The target is a type II toxin-antitoxin system HicB family antitoxin from Vagococcus, possibly a single domain of it, and the binder is a nanobody.

Target sequence: MLKTYLAVIQEGEEGGYTVYFPDVENAYTEGDTIEETMANAQEVLGVMLAYRIEAKEPFPTQSSMVAIHDSLKPNEFAALIQVDVSQYLRASTVVKKAVTIPDWLIKRAEKEGIDLSGTLVEALKEKLGV

Starting nanobody: EVQLVESGGGLVQAGGSLRLFCAASGFSLSNLLVAWLRQAPGKRREWVALIQRDGRTYYADSVKDRFTISRDNAKNTVSLQMNSLKPEDTAIYFCARFARGEGFLWGQGTQVTVSS

Folding the sequences together gives this model.
Amino acid sequence: MLKTYLAVIQEGEEGGYTVYFPDVENAYTEGDTIEETMANAQEVLGVMLAYRIEAKEPFPTQSSMVAIHDSLKPNEFAALIQVDVSQYLRASTVVKKAVTIPDWLIKRAEKEGIDLSGTLVEALKEKLGV
Amino acid sequence: EVQLVESGGGLVQAGGSLRLFCAASGFSLSNLLVAWLRQAPGKRREWVALIQRDGRTYYADSVKDRFTISRDNAKNTVSLQMNSLKPEDTAIYFCARFARGEGFLWGQGTQVTVSS
Repeated sequence: MLKTYLAVIQEGEEGGYTVYFPDVENAYTEGDTIEETMANAQEVLGVMLAYRIEAKEPFPTQSSMVAIHDSLKPNEFAALIQVDVSQYLRASTVVKKAVTIPDWLIKRAEKEGIDLSGTLVEALKEKLGV
Repeated sequence: EVQLVESGGGLVQAGGSLRLFCAASGFSLSNLLVAWLRQAPGKRREWVALIQRDGRTYYADSVKDRFTISRDNAKNTVSLQMNSLKPEDTAIYFCARFARGEGFLWGQGTQVTVSS
């Protein structure tokens, strides 16, 4: 499940970078190099979004990228940080559940070689916003 | 057995200090993201402090300059030094570690009560 948020990165006068996410509360980090800073930003974003799932809270709404860009200070720049939130979640134990599906749909899916379990998992992830 | 155990909570007067400890067993806390969160009665759980894999720290604005998170790899613990305590710091304090592919592991929490 890929999620993208805009980060604001502030360059320090003596080097180094600090990062916050306007739309993600408590998602702050820093780094000495840009590579370290970007890696830390991705990790903190992933951790904060995974926490939202555990707390049963919705993901934050993204603000307008233009609005964020227009509010940048002279020593700031914006970057899009993408994270796969599923990599920050606990691996699931699988269970069997019986489901009732129209006969014509099952026969058609089997003829086309569709993976029923995999399709259901993807559909549930989409419905749950994960 | 894999677990986190918090300790060091208690009753303290405003202006006082406490040090909380989070001890890990069954795994190493080194190179993991570890955080302290707290939950006051009737309120949402909030982030207090975290220490990243490389040792960098972050603090909520409400506790910045009063609280210090630190990691002791030799003892396999993370601690939270809480100074200049206020009644609004009263909460159950939870330690959590995050590991990629495993999610969060939580301790059972330790009560901190700050009396005026």

All structures and binding effects described here are predicted by computation, not measured in a laboratory. Residues are numbered sequentially along each chain, not by an antibody scheme.

At the start, the nanobody's framework residues L37, W47 and W106 lie against Y51 on a target helix. In CDR2, Y58 touches the target's N26 and Y28, while R53 and R56 form salt bridges with its acidic residues. CDR3 covers the target's V47 to E54 and reaches its Q87 to A91. Each trial alters the parent, meaning the best design so far.

## Trial 1: positions 58, 98 and 103

Is binding gained or reduced with Y58→M, F98→N and G103→A? It is predicted to be greatly reduced, and the parent stays.

In the parent, Y58 hydrogen-bonds to target N26 and rests on Y28, F98 lies against target V47 and Y88, and G103 only grazes the surface. The variant has no reliable pose, so its contacts cannot show which replacement is responsible.

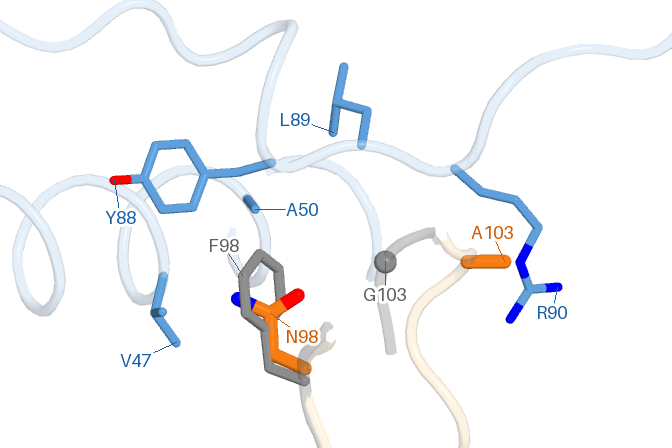
F98→N and G103→A, laid onto the parent's pose near target V47, Y88 and R90, with old side chains gray, new ones orange and target residues blue. Dashes in these pictures mark polar contacts in a single prediction; the text counts only contacts that most of the models share.

## Trial 2: positions 29, 58 and 100

Would L29→I, Y58→F and R100→I compromise the binder's hold? Unlikely; the predicted hold tightens, and this becomes the parent.

R100 hydrogen-bonds to target Q87, whereas I100 lies against Q87, Y88 and V130, a partly nonpolar patch that may suit it. F58 gives up target N26 but keeps Y28, and binder position 29 has no steady contact either way. The binder's Q52 and D54 also gain hydrogen bonds to target N40. No one replacement can be credited.

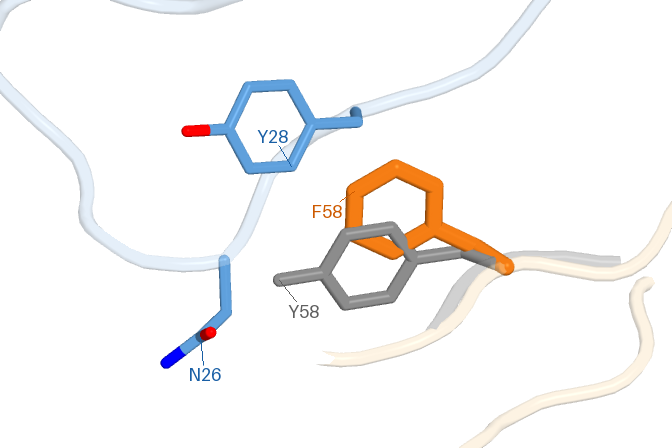
Y58→F beside target N26 and Y28, with the old binder laid onto the new pose.

## Trial 3: positions 100 and 102

How do I100→V and E102→L alter recognition of the target? Modelled recognition worsens, so neither is kept.

The shorter V100 still touches target Q87 but loses Y88 and V130. L102 retains the backbone hydrogen bond to target R90 but cannot make the salt bridge that E102 forms with K125 in this parent. Either loss could matter.

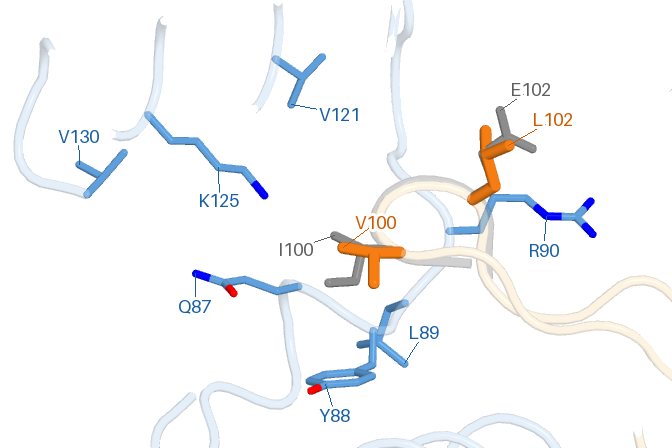
I100→V and E102→L with target Q87, Y88, R90, K125 and V130.

## Trial 4: position 104

What does F104→K do to binding? It weakens predicted binding severely and is dropped.

The F104 ring lies along target A50, Y51 and E54, while its backbone bonds to R90. With lysine, no dependable pose emerges. This helical surface probably needs a broad nonpolar partner, and a flexible charged chain is a poor substitute even with acidic E54 nearby.

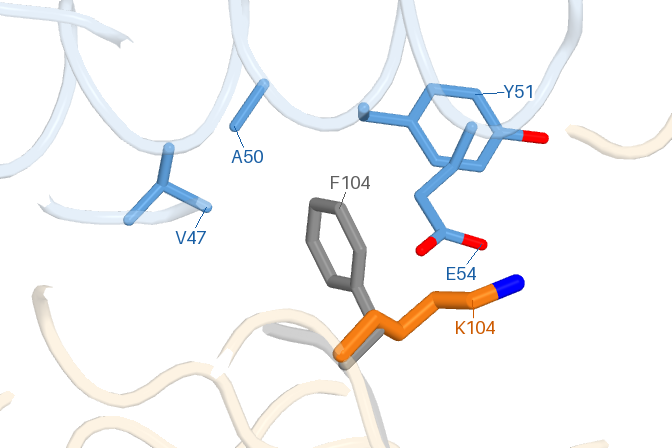
F104→K, laid onto the parent's pose by target A50, Y51 and E54.

## Trial 5: positions 27, 53 and 56

Do F27→P, R53→Q and R56→Y bring a gain or a reduction in binding? A large reduction is predicted, and the parent stands.

R56 forms salt bridges with target E30, D32 and E36, R53 rests on target E43, and F27 makes no steady contact. The variant cannot be placed with confidence. Removing positive charge from this acidic region is a plausible cause, though proline could also distort CDR1.

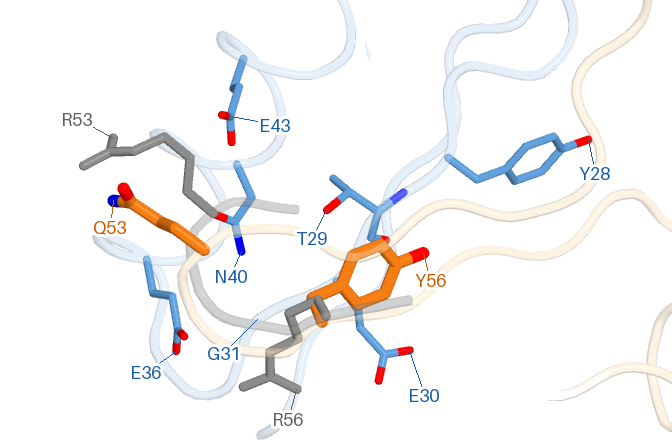
R56→Y and R53→Q near target E30, E36 and E43.

## Trial 6: position 101

Is G101→D likely to loosen the hold? Probably not; the computed hold stays about the same, and glycine is retained.

G101 makes backbone hydrogen bonds with the backbone of target Q87 and A91, which D101 merely brushes. The binder's I100 also loses target Q87, and F104 its bond to R90. The contacts do not explain why this costs so little.

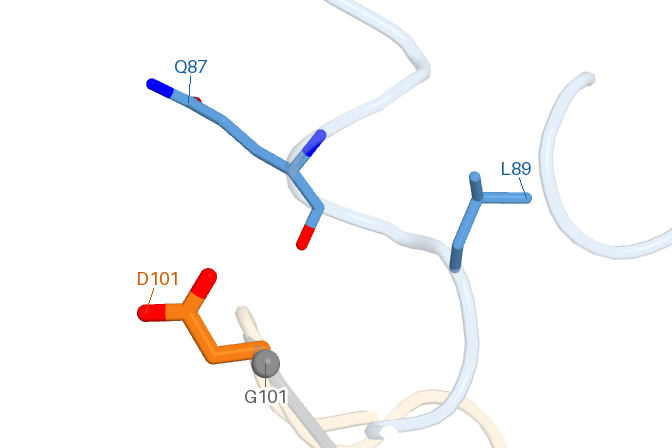
G101→D beside target Q87 and L89.

## Trial 7: positions 28 and 58

How does recognition change with S28→T and F58→P? It is predicted to improve greatly, making this the new parent.

Binder position 28 has no steady contact before or after. F58 rests on target Y28, while P58 touches both Y28 and T29, and the binder's R53 gains a backbone hydrogen bond to target E43. Compact, rigid proline may seat CDR2 better against the target's strand, although its effect is not isolated.

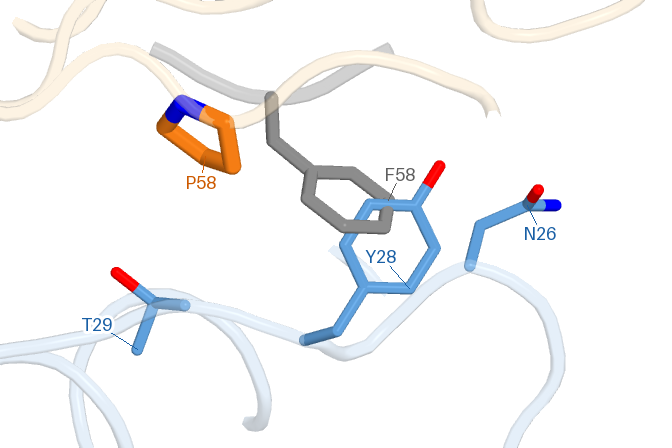
F58→P with target N26, Y28 and T29.

## Trial 8: position 54

What effect does D54→S have? It strengthens predicted binding and is carried forward.

D54 hydrogen-bonds to target N40 but puts a negative charge close to target E36. Neutral serine keeps the bond, so relief of that repulsion is the likely benefit.

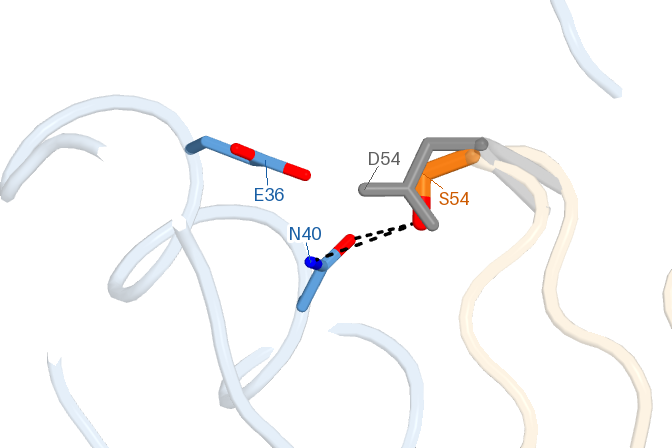
D54→S near target E36 and N40, with the old binder laid onto the new pose.

## Trial 9: position 54

Is binding gained or reduced with S54→N? Neither; predicted binding is essentially unchanged, and serine stays.

N54, like S54, hydrogen-bonds to target N40. Elsewhere, the binder's P58 regains a touch on target T29, and R56 loses its salt bridge with E30. The tie suggests that either small, neutral hydrogen-bonding residue serves here.

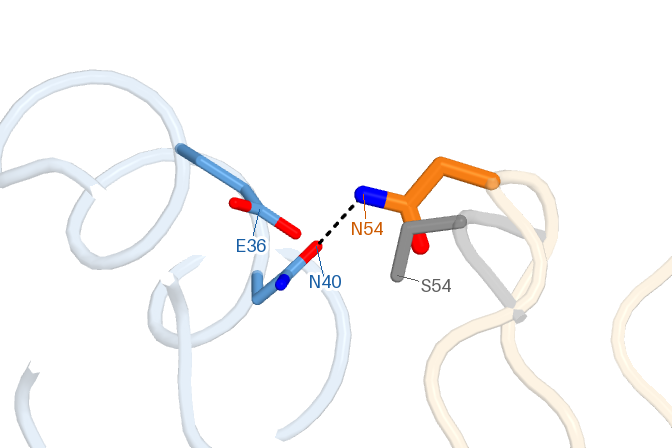
S54→N beside target E36 and N40.

## Trial 10: positions 52 and 58

Would Q52→Y and P58→Y compromise the hold? Yes, severely in the prediction, and both are discarded.

Q52 hydrogen-bonds to target T29, E43 and the backbone of N40; Y52 keeps only the T29 bond and leans on E43. Y58, like proline, rests on target Y28. The binder's L33 and L50 lose target V47 and M48, and R53 loses its bond to E43, suggesting that the added bulk unseats neighbouring residues.

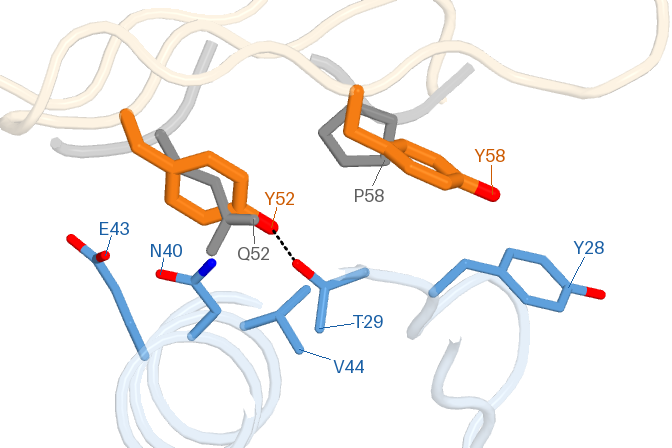
Q52→Y and P58→Y with target Y28, T29, N40 and E43.

## Trial 11: positions 99 and 103

How do A99→S and G103→Y affect recognition? Computed recognition becomes far worse, and the parent is kept.

A99 has no steady contact, and S99 hardly reaches target Q87. Y103 presses on target R90, which glycine only skims. However, the binder's F98 loses target Y88, G101 its bond to Q87, and L50 its contact with M48. CDR3 may need glycine's flexibility at 103, but that position is not tested alone.

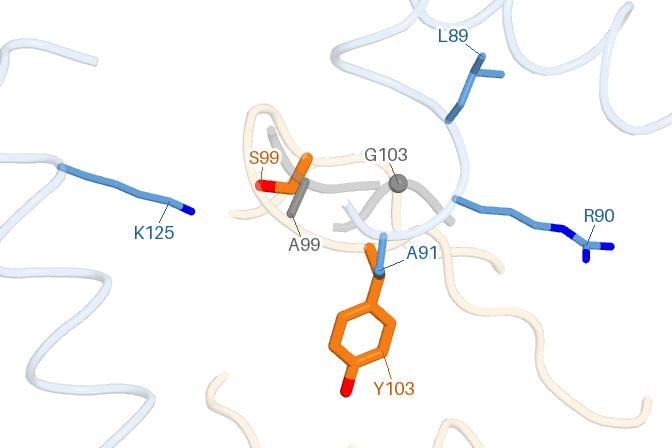
G103→Y and A99→S near target L89, R90 and A91, with the old binder laid onto the new pose.

## Trial 12: positions 54 and 101

What do S54→R and G101→K do to binding? They weaken it sharply in the model, and neither is adopted.

R54 touches target A39 and lacks serine's hydrogen bond to N40, perhaps because it is too long. K101 preserves glycine's backbone bonds to target Q87 and A91, but adds positive charge in the vicinity of target K125. Either replacement could contribute.

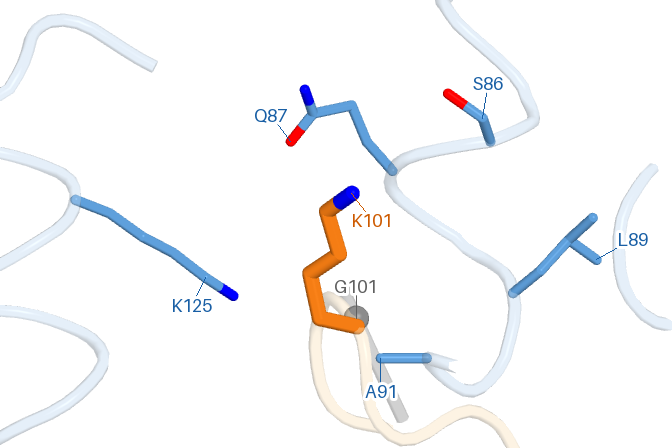
G101→K with target Q87, A91 and K125.

## Trial 13: positions 52 and 101

Does binding rise or fall with Q52→M and G101→Q? It is predicted to fall steeply, leaving the parent in place.

M52 touches target T29, N40 and E43 but makes none of glutamine's hydrogen bonds to them. Q101 keeps the backbone bonds to target Q87 and A91. The binder's R53 also loses its bond to target E43, and F98 and I100 shed some packing. The missing polar network at 52 is the likelier cause, though it is not isolated.

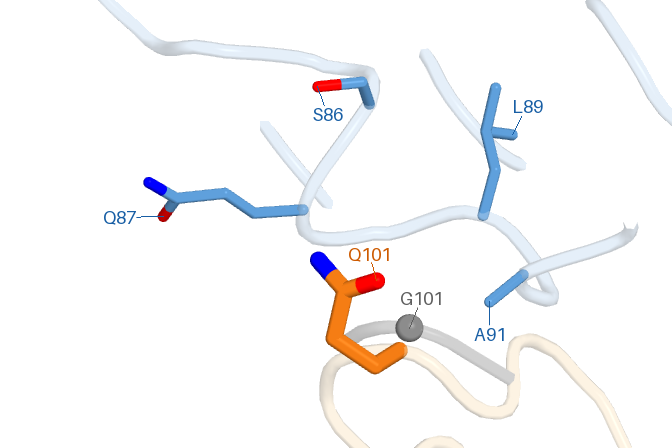
G101→Q beside target Q87, L89 and A91.

## Trial 14: positions 31 and 98

Would N31→D and F98→Q undermine the hold? Unlikely; it is expected to tighten, and this variant becomes the parent.

Binder position 31 has no steady contact either way. Q98 gives up phenylalanine's contact with target A50, keeps V47 and Y88, and adds a hydrogen bond to the Y88 backbone. In the framework, R45 gains target Y51 and D61 bonds to target Y28, while W47, L50 and CDR3's I100 lose some packing. Glutamine may help by combining reach with a polar tip.

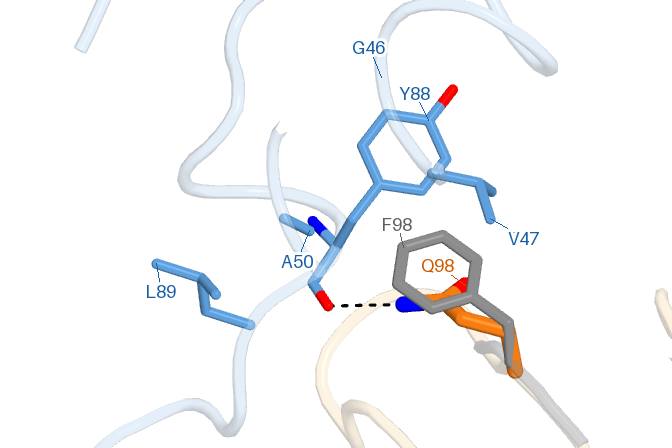
F98→Q with target V47, A50 and Y88.

## Trial 15: positions 58 and 98

How do P58→F and Q98→F alter recognition? Predicted recognition worsens, so the parent stays.

F58 adds target N26 to proline's contact with Y28. F98 recovers target A50 but loses the hydrogen bond to the Y88 backbone. The binder's R45 loses target Y51, and D61 its bond to Y28. The extra aromatic packing apparently fails to offset these losses.

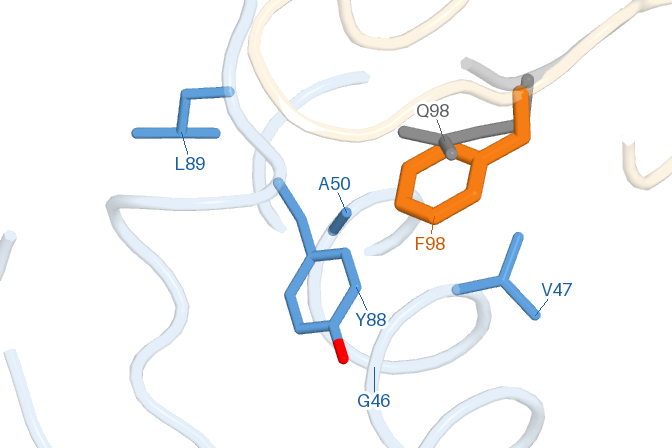
Q98→F with target V47, A50 and Y88.

## What this target wants

The best design comes from trial 14. It carries S28→T, L29→I, N31→D, D54→S, Y58→P, F98→Q and R100→I, and is predicted to bind far better than the start, with a confidently modelled interface.

Final nanobody: EVQLVESGGGLVQAGGSLRLFCAASGFTISDLLVAWLRQAPGKRREWVALIQRSGRTPYADSVKDRFTISRDNAKNTVSLQMNSLKPEDTAIYFCARQAIGEGFLWGQGTQVTVSS

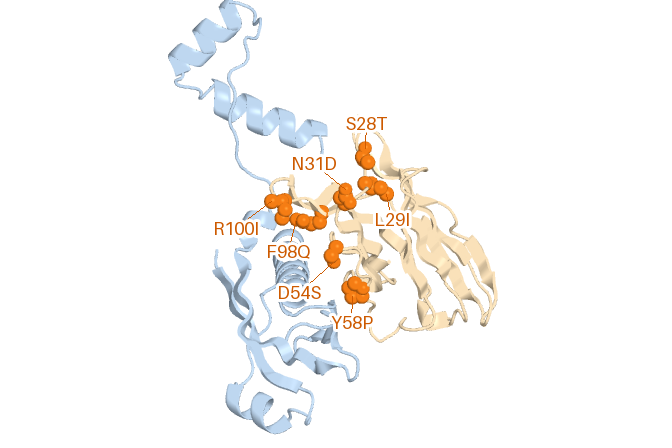
The whole final complex, with the target pale blue, the binder pale orange and side chains that differ from the start as orange spheres.

The predictions favor nonpolar cover for the target helix bearing V47, M48 and Y51, supplied by the binder's F104, L33, L37, W47 and W106. In CDR2 they favor Q52 bonding to target T29, N40 and E43, neutral serine or asparagine at 54 facing N40, R53 and R56 beside the acidic residues, and compact proline at 58 against target Y28. In CDR3 they favor glutamine at 98 and isoleucine at 100 against target Y88, with E102 and G103 retained.

The clearest things to avoid are lysine at 104 and negative charge at 54, each tested alone. The predictions also disfavor tyrosine or methionine at 52, removing the CDR2 arginines, and enlarging position 103, although that evidence comes from combined replacements.